The FAS1 domain of bovine transforming growth factor-beta-induced protein ig-h3 presents a largely helical site of mixed chemistry. Alanines and leucines lie among charged side chains and exposed backbone, so a binder must cover nonpolar surface while compensating the polar groups it takes out of water. The binder here is a 121-residue nanobody. All structures and binding outcomes described come from computation, not measurement.

Target sequence: TNNIQQIIEIEDTFETLRAAVAASGLNTLLEGDGQYTLLAPTNEAFEKIPAETLNRILGDPEALRDLLNNHILKSAMCAEAIVAGLSLETLEGTTLEVGCSGDMLTINGKPIISNKDVLATNGVIHFIDELL

Starting nanobody: QWQLVESGGGLVQAGGSLRLSCTASGFTFITANLGWYRQTAGNEREWVAFIYSDGNTVYADSVEGRFTISRDNAKNTVYLQMNSLKPEDTAVYYCAAIGRLPGSRRYIFYWGQGTPVTVSS

Structure prediction before any mutation:
């Protein structure tokens, strides 16, 4: 019953993400009528970035928009559709490589987290613990 | 609670100048990054200028050379000096802040209610 923007607004683990989405202006996309997959970085993902680097990115809305577009896929993809060996194209136009690390799927070598397939009215959210 | 209050908007003729002010409360102003965004009717908000906590500034191409952002940490105030105004600069201007919650490594983003600026030809 909630769109992607509404879900990130209420989830405690997305506190920094919602600030980044607001600063970049991507909140309007994530409220919209499209069908998207958001590979949503948790607070933990942002905390892995050196503090000075993160502060600089958060003060540069164009760089922030590019970073976040690298986490959005043009279609809704449930976890069962995300299989090792796939190449996924982001809104930024970059390619994400799906792979394996032990029992876990990875995106560009970074593990996809346990809380996948959070359904929204306009797509799917997957949690990730590292920025792509 | 974070609060941002904008002032200084109004009607001005093309070629003129305005100075916008934004006073902040409820957070540690000195460590926050601050900026100005604007929104025209029927469009999304667009970034205008940003000033980091260390004083470095960045500007959108459309305003570089005409607008100057500055901050006065003693007054918890950020300013936008807008010179050589054009009708295209007509918008509601929003002050924004990105900073950390007290005792946290997490960031929040907030903006105020906006101050309208109209530039007549």
């Amino acid at each position: 019953t909630n769109n992607i923007q509404q879900i990130i607004e209420i989830e405690d683990t997305f506190e920094t993400l919602r600030a980044a989405v607001a600063a970049s202006g991507l909140n309007t996309l994530l409220e919209g009528d499209g069908q998207y997959t958001l590979l949503a970085p948790t607070n933990e993902a942002f905390e892995k970035i050196p503090a000075e680097t993160l502060n600089r990115i958060l003060g540069d809305p164009e760089a922030l928009r590019d970073l976040l577009n690298n986490h959005i896929l043009k279609s809704a993809m449930c976890a069962e559709a995300i299989v090792a060996g796939l190449s996924l194209e982001t809104l930024e136009g970059t390619t994400l490589e799906v792979g394996c690390s032990g029992d876990m799927l990875t995106i560009n070598g970074k593990p996809i987290i346990s809380n996948k397939d959070v359904l929204a009215t306009n797509g799917v959210i997957h949690f990730i613990d590292e920025l792509l | 609670q974070w609060q941002l209050v904008e002032s200084g908007g109004g009607l001005v003729q093309a070629g003129g100048s305005l100075r916008l002010s934004c006073t902040a409360s409820g957070f540690t102003f000195i460590t926050a990054n601050l900026g100005w965004y604007r929104q025209t009717a029927g469009n999304e908000r667009e970034w205008v200028a940003f000033i980091y906590s260390d004083g470095n500034t960045v500007y959108a191409d459309s305003v570089e050379g005409r607008f100057t952002i500055s901050r006065d940490n003693a007054k918890n105030t950020v300013y936008l000096q807008m010179n050589s105004l054009k009708p295209e600069d007509t918008a509601v201007y929003y002050c924004a802040a990105i900073g950390r919650l007290p005792g946290s490594r997490r960031y929040i983003f907030y903006w105020g209610q906006g101050t309208p600026v109209t530039v007549s030809s």

Numbering is sequential along each chain and follows no antibody scheme. At the start, the nanobody's CDR3 loop lies against target helices, with its Arg106 forming salt bridges to target Glu15 and Glu47. CDR1 and CDR2 meet the target between Asn55 and Gly59, and framework residues extend the interface. Each variant is made from the best design so far, the incumbent, and compared with it.

## Asn33 to Tyr

Changing Asn33 to Tyr in CDR1 is predicted to weaken binding. The asparagine hydrogen-bonds to both the backbone and the side chain of target Asn55. The variant has no reliable bound structure, but a bulky ring seems unlikely to reproduce the geometry of a short amide.

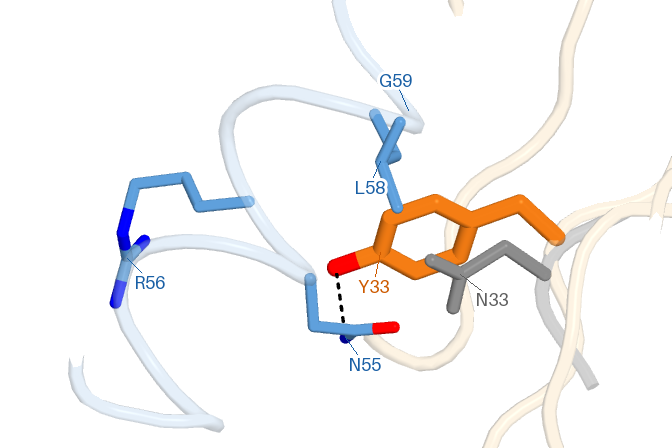
Asn33 to Tyr, with the old side chain gray, the new one orange, and target Asn55, Arg56, Leu58 and Gly59 blue. The close-ups each come from a single predicted structure, whose polar contacts are dashed; the text follows the consensus of the predictions, so the two can differ.

## Tyr107 to Leu

With Tyr107 to Leu in CDR3, predicted affinity falls. The tyrosine rests against target Thr16, Leu54 and Leu58, while its backbone hydrogen-bonds to Thr16. Leucine may be too short to span this patch, although its placement is uncertain.

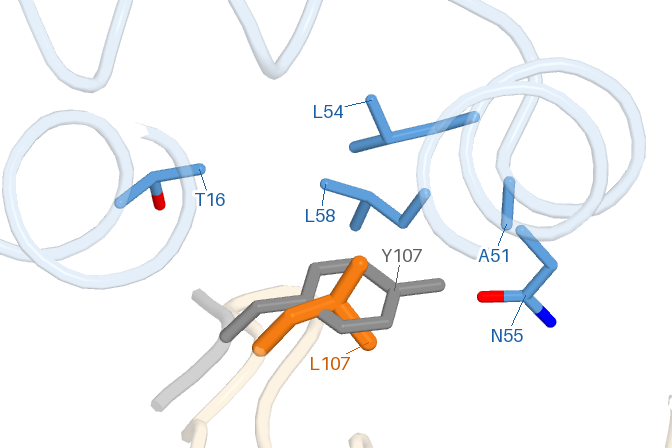
Tyr107 to Leu beside target Thr16, Ala51, Leu54, Asn55 and Leu58.

## Phe50 to Leu

The CDR2 substitution Phe50 to Leu is predicted to destabilize the complex. The phenylalanine covers target Gly59, where the lack of a side chain leaves the backbone accessible. A flat ring plausibly suits that surface better than a branched chain, but no dependable model of the variant confirms this.

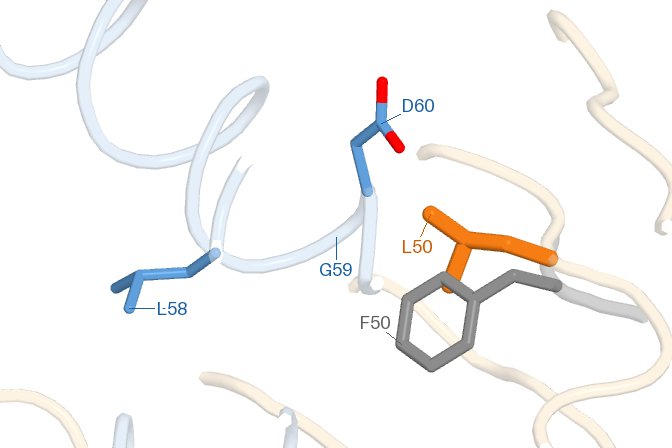
Phe50 to Leu with target Leu58, Gly59 and Asp60.

## Asn33 to Phe

Computed binding goes down when the binder's Asn33 changes to Phe. A phenyl ring cannot replace the amide's hydrogen bonds to target Asn55, which probably contributes to the loss. How this variant would sit on the target is unresolved.

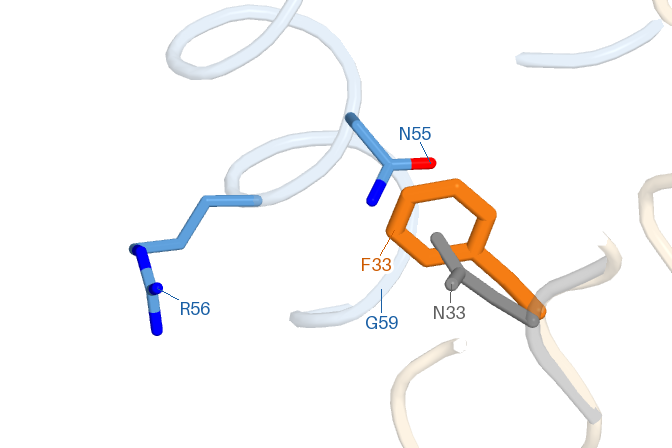
Asn33 to Phe, laid onto the earlier design's pose, with target Asn55, Arg56 and Gly59.

## Asp54 to Gln

Predicted affinity is lower for Asp54 to Gln in CDR2. The aspartate only grazes target Arg56, and the variant cannot be placed with confidence. Lost charge attraction or added length could matter, but so faint a contact does not explain the result.

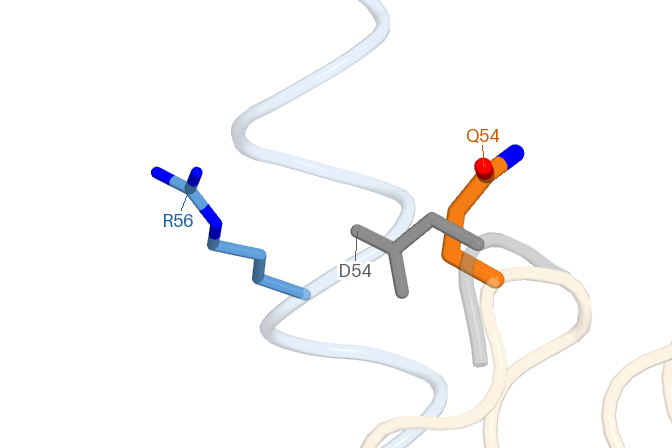
Asp54 to Gln and target Arg56.

## Phe109 to Trp

In CDR3, Phe109 to Trp is predicted to weaken binding. The phenylalanine lies on target Ala19, Ala22 and Ala23, a patch of methyl groups along a helix face. The larger indole may crowd this spot, though its contacts cannot be assigned.

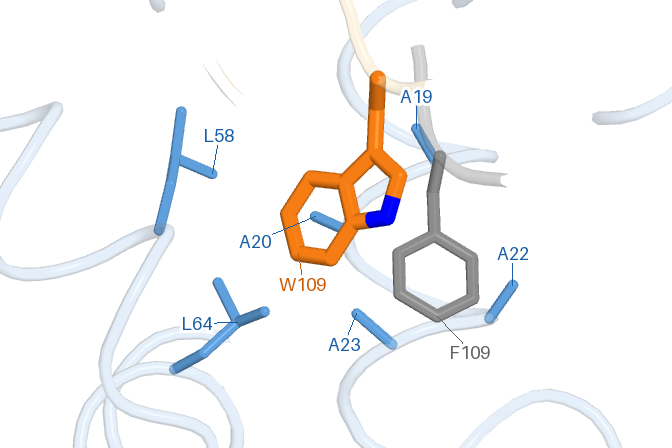
Phe109 to Trp among target Ala19, Ala20, Ala22, Ala23, Leu58 and Leu64.

## Asn33 to Thr

When the binder's Asn33 changes to Thr, predicted affinity falls. No trustworthy bound arrangement emerges. Threonine is small and polar, but its hydroxyl sits closer to the main chain and may not reach target Asn55 as the amide does.

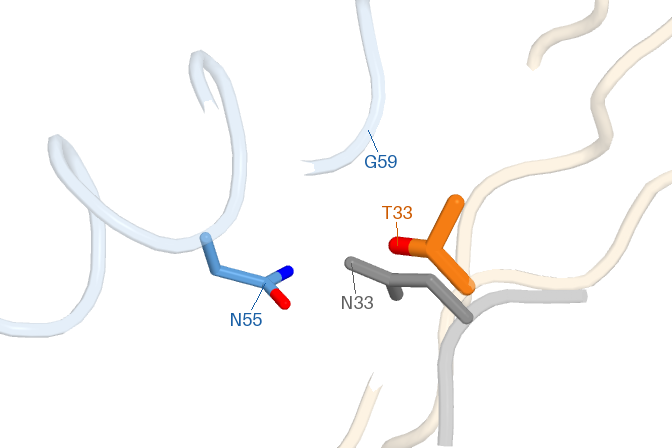
Asn33 to Thr with target Asn55 and Gly59.

## Phe109 to Tyr

Changing the binder's Phe109 to Tyr is predicted to destabilize the complex. The methyl groups of target Ala19, Ala22 and Ala23 offer the added hydroxyl no hydrogen bond. Extra length or polarity could therefore be costly, though the variant's geometry is uncertain.

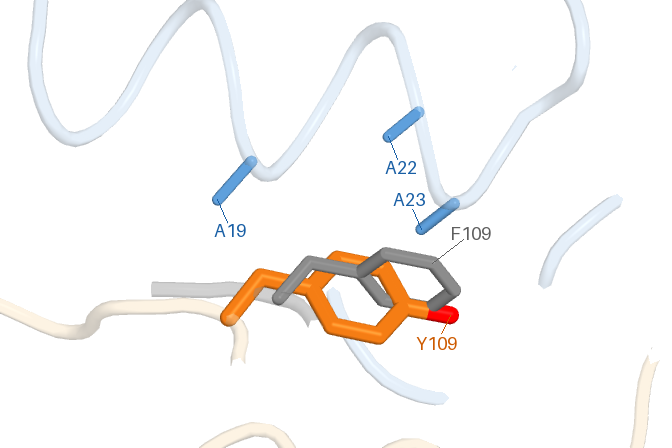
Phe109 to Tyr beside target Ala19, Ala22 and Ala23.

## Phe109 to Met

Computed binding is about the same with Phe109 to Met in the binder. Methionine covers the same target alanines as phenylalanine, suggesting that the patch needs nonpolar contact but not an aromatic ring. The starting design remains the incumbent.

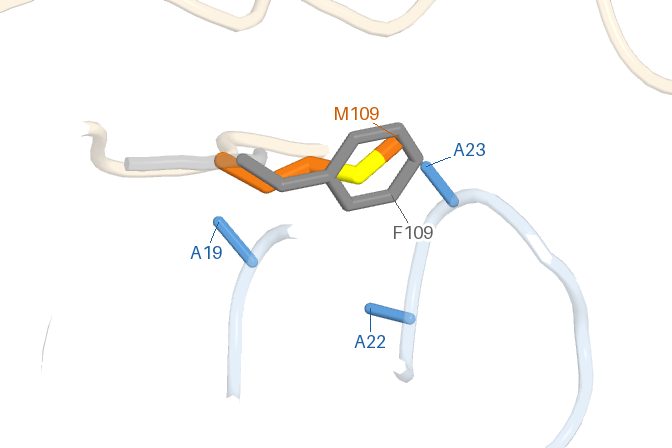
Phe109 to Met with target Ala19, Ala22 and Ala23.

## Thr31 to Asp

With Thr31 to Asp in CDR1, predicted affinity rises. Threonine has no persistent contact with the target, and aspartate only brushes its Asn55. Nearby, binder Asn33 now rests against target Gly59, while binder Tyr52 loses its hydrogen bond to that glycine's backbone. These mixed changes do not clearly explain the gain. The variant becomes the incumbent.

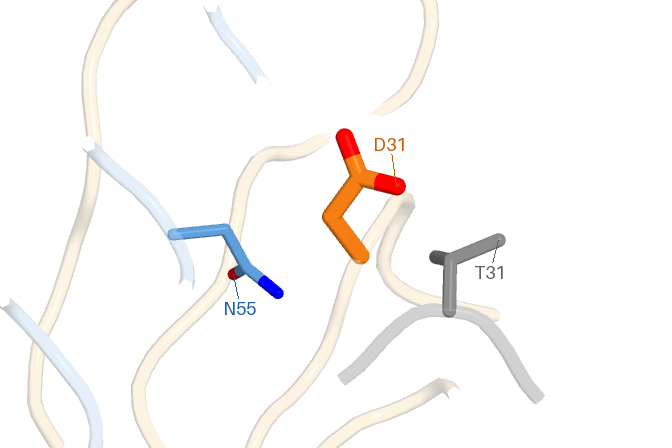
Thr31 to Asp and target Asn55.

## Asn33 to Asp

Predicted affinity is far lower after the binder's Asn33 changes to Asp. In the incumbent, the asparagine hydrogen-bonds to target Asn55 and touches Gly59; the variant yields no reliable complex. Aspartate has nearly the same shape, but its charged side chain cannot donate a hydrogen bond. Taken with Tyr, Phe and Thr, this suggests that the position needs the neutral amide. Asn33 stays.

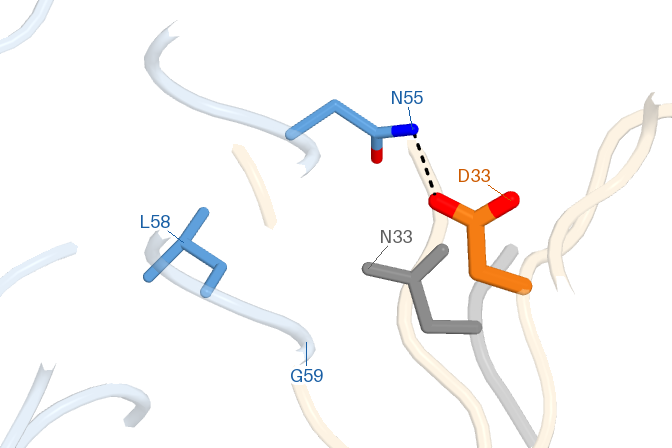
Asn33 to Asp with target Asn55, Leu58 and Gly59.

## Phe109 to Leu

The binder substitution Phe109 to Leu is predicted to strengthen binding. Leucine keeps the contacts with target Ala19, Ala22 and Ala23, although binder Arg106 loses its salt bridge to target Glu47. Since Trp and Tyr fare worse than Phe, and Met about equally, a compact aliphatic group appears to fit these alanines best. Leu109 joins Asp31 in the incumbent.

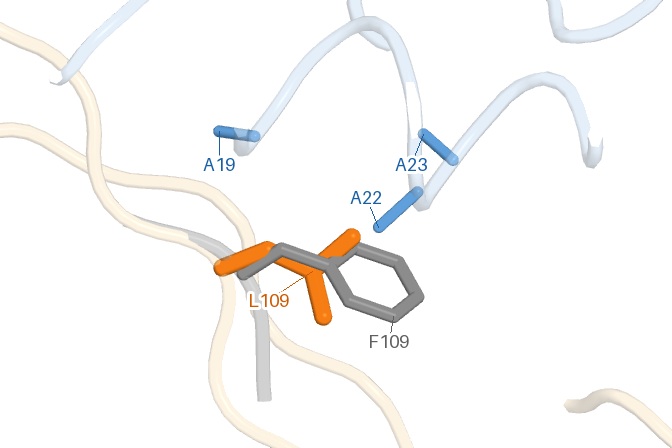
Phe109 to Leu beside target Ala19, Ala22 and Ala23.

## Arg105 to His

Computed binding goes down sharply with Arg105 to His in CDR3. In the incumbent, the arginine lies against target Glu47 and hydrogen-bonds to its backbone. Histidine, shorter and mostly uncharged, scarcely reaches that residue. Binder Arg106 regains its salt bridge to Glu47, but this evidently does not compensate, and Arg105 is retained.

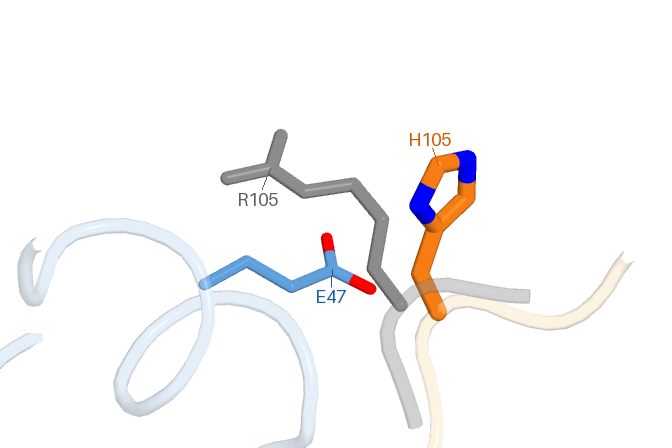
Arg105 to His and target Glu47.

## Val58 to Asn

In CDR2, Val58 to Asn is predicted to stabilize the complex. Valine makes no lasting target contact, whereas asparagine hydrogen-bonds to the backbone of target Gly59. The salt bridge from binder Arg106 to target Glu47 also returns, so both interactions may contribute. Asn58 is carried forward with Asp31 and Leu109.

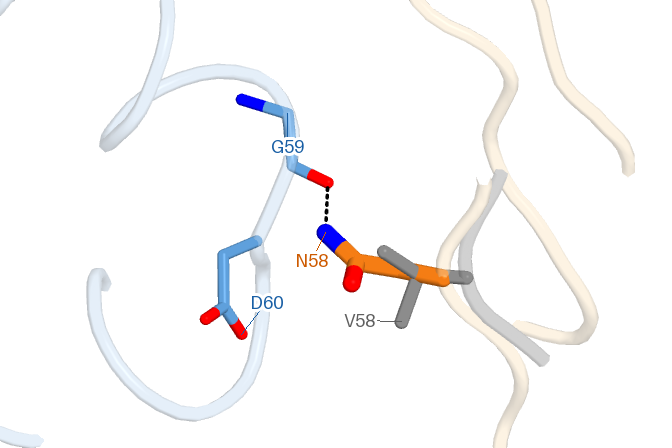
Val58 to Asn with target Gly59 and Asp60.

## Asp54 to Asn

Predicted affinity is essentially unchanged by Asp54 to Asn in the binder. In this incumbent the aspartate forms a salt bridge with target Arg56, while asparagine has no consistent partner. The bridge may add little once the cost of shedding water is paid. The earlier loss with Gln might thus reflect length more than charge, although that variant has a different background. The incumbent keeps Asp54.

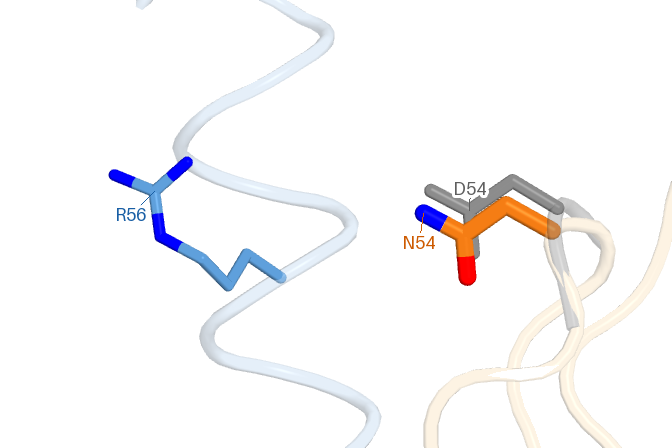
Asp54 to Asn and target Arg56.

## What the site favors

The best design combines Thr31 to Asp, Val58 to Asn and Phe109 to Leu. Its predicted affinity is far higher than that of the start, and its interface is modelled with confidence.

Final nanobody: QWQLVESGGGLVQAGGSLRLSCTASGFTFIDANLGWYRQTAGNEREWVAFIYSDGNTNYADSVEGRFTISRDNAKNTVYLQMNSLKPEDTAVYYCAAIGRLPGSRRYILYWGQGTPVTVSS

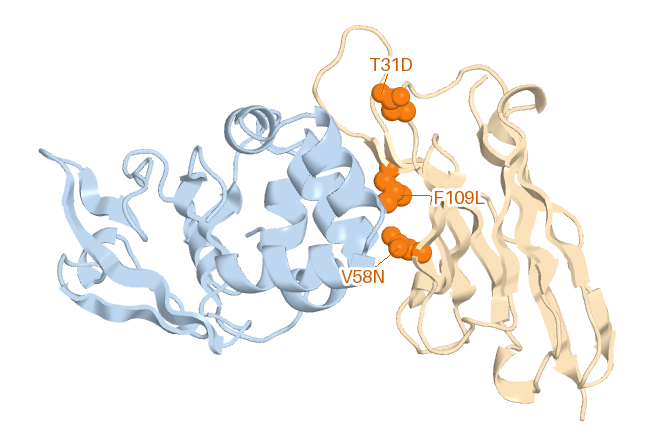
The final complex, with the target pale blue, the binder pale orange, and side chains that differ from the start as orange spheres.

Around target Asn55 to Gly59, the predictions favor amides that hydrogen-bond to the backbone and rings that cover it. The binder supplies Asn33 and Asn58 for the first role, and Phe50 and Tyr52 for the second. Its Asp31 is also favored, for reasons the contacts leave open.

In CDR3, they favor compact, nonpolar Leu109 on the target's alanines, broad Tyr107 across its threonine and leucine patch, and long Arg105 reaching its Glu47. Binder Arg106 adds salt bridges, Ile98 meets target Leu58, and framework Tyr37, Glu44 and Trp47 complete the interface, though no variant tests these positions.

The predictions argue most strongly against Asp at binder position 33 and His at 105. They also disfavor Tyr, Phe or Thr at 33, Leu in place of the rings at 50 and 107, Trp or Tyr at 109, and Gln at 54, where Asp and Asn serve about equally.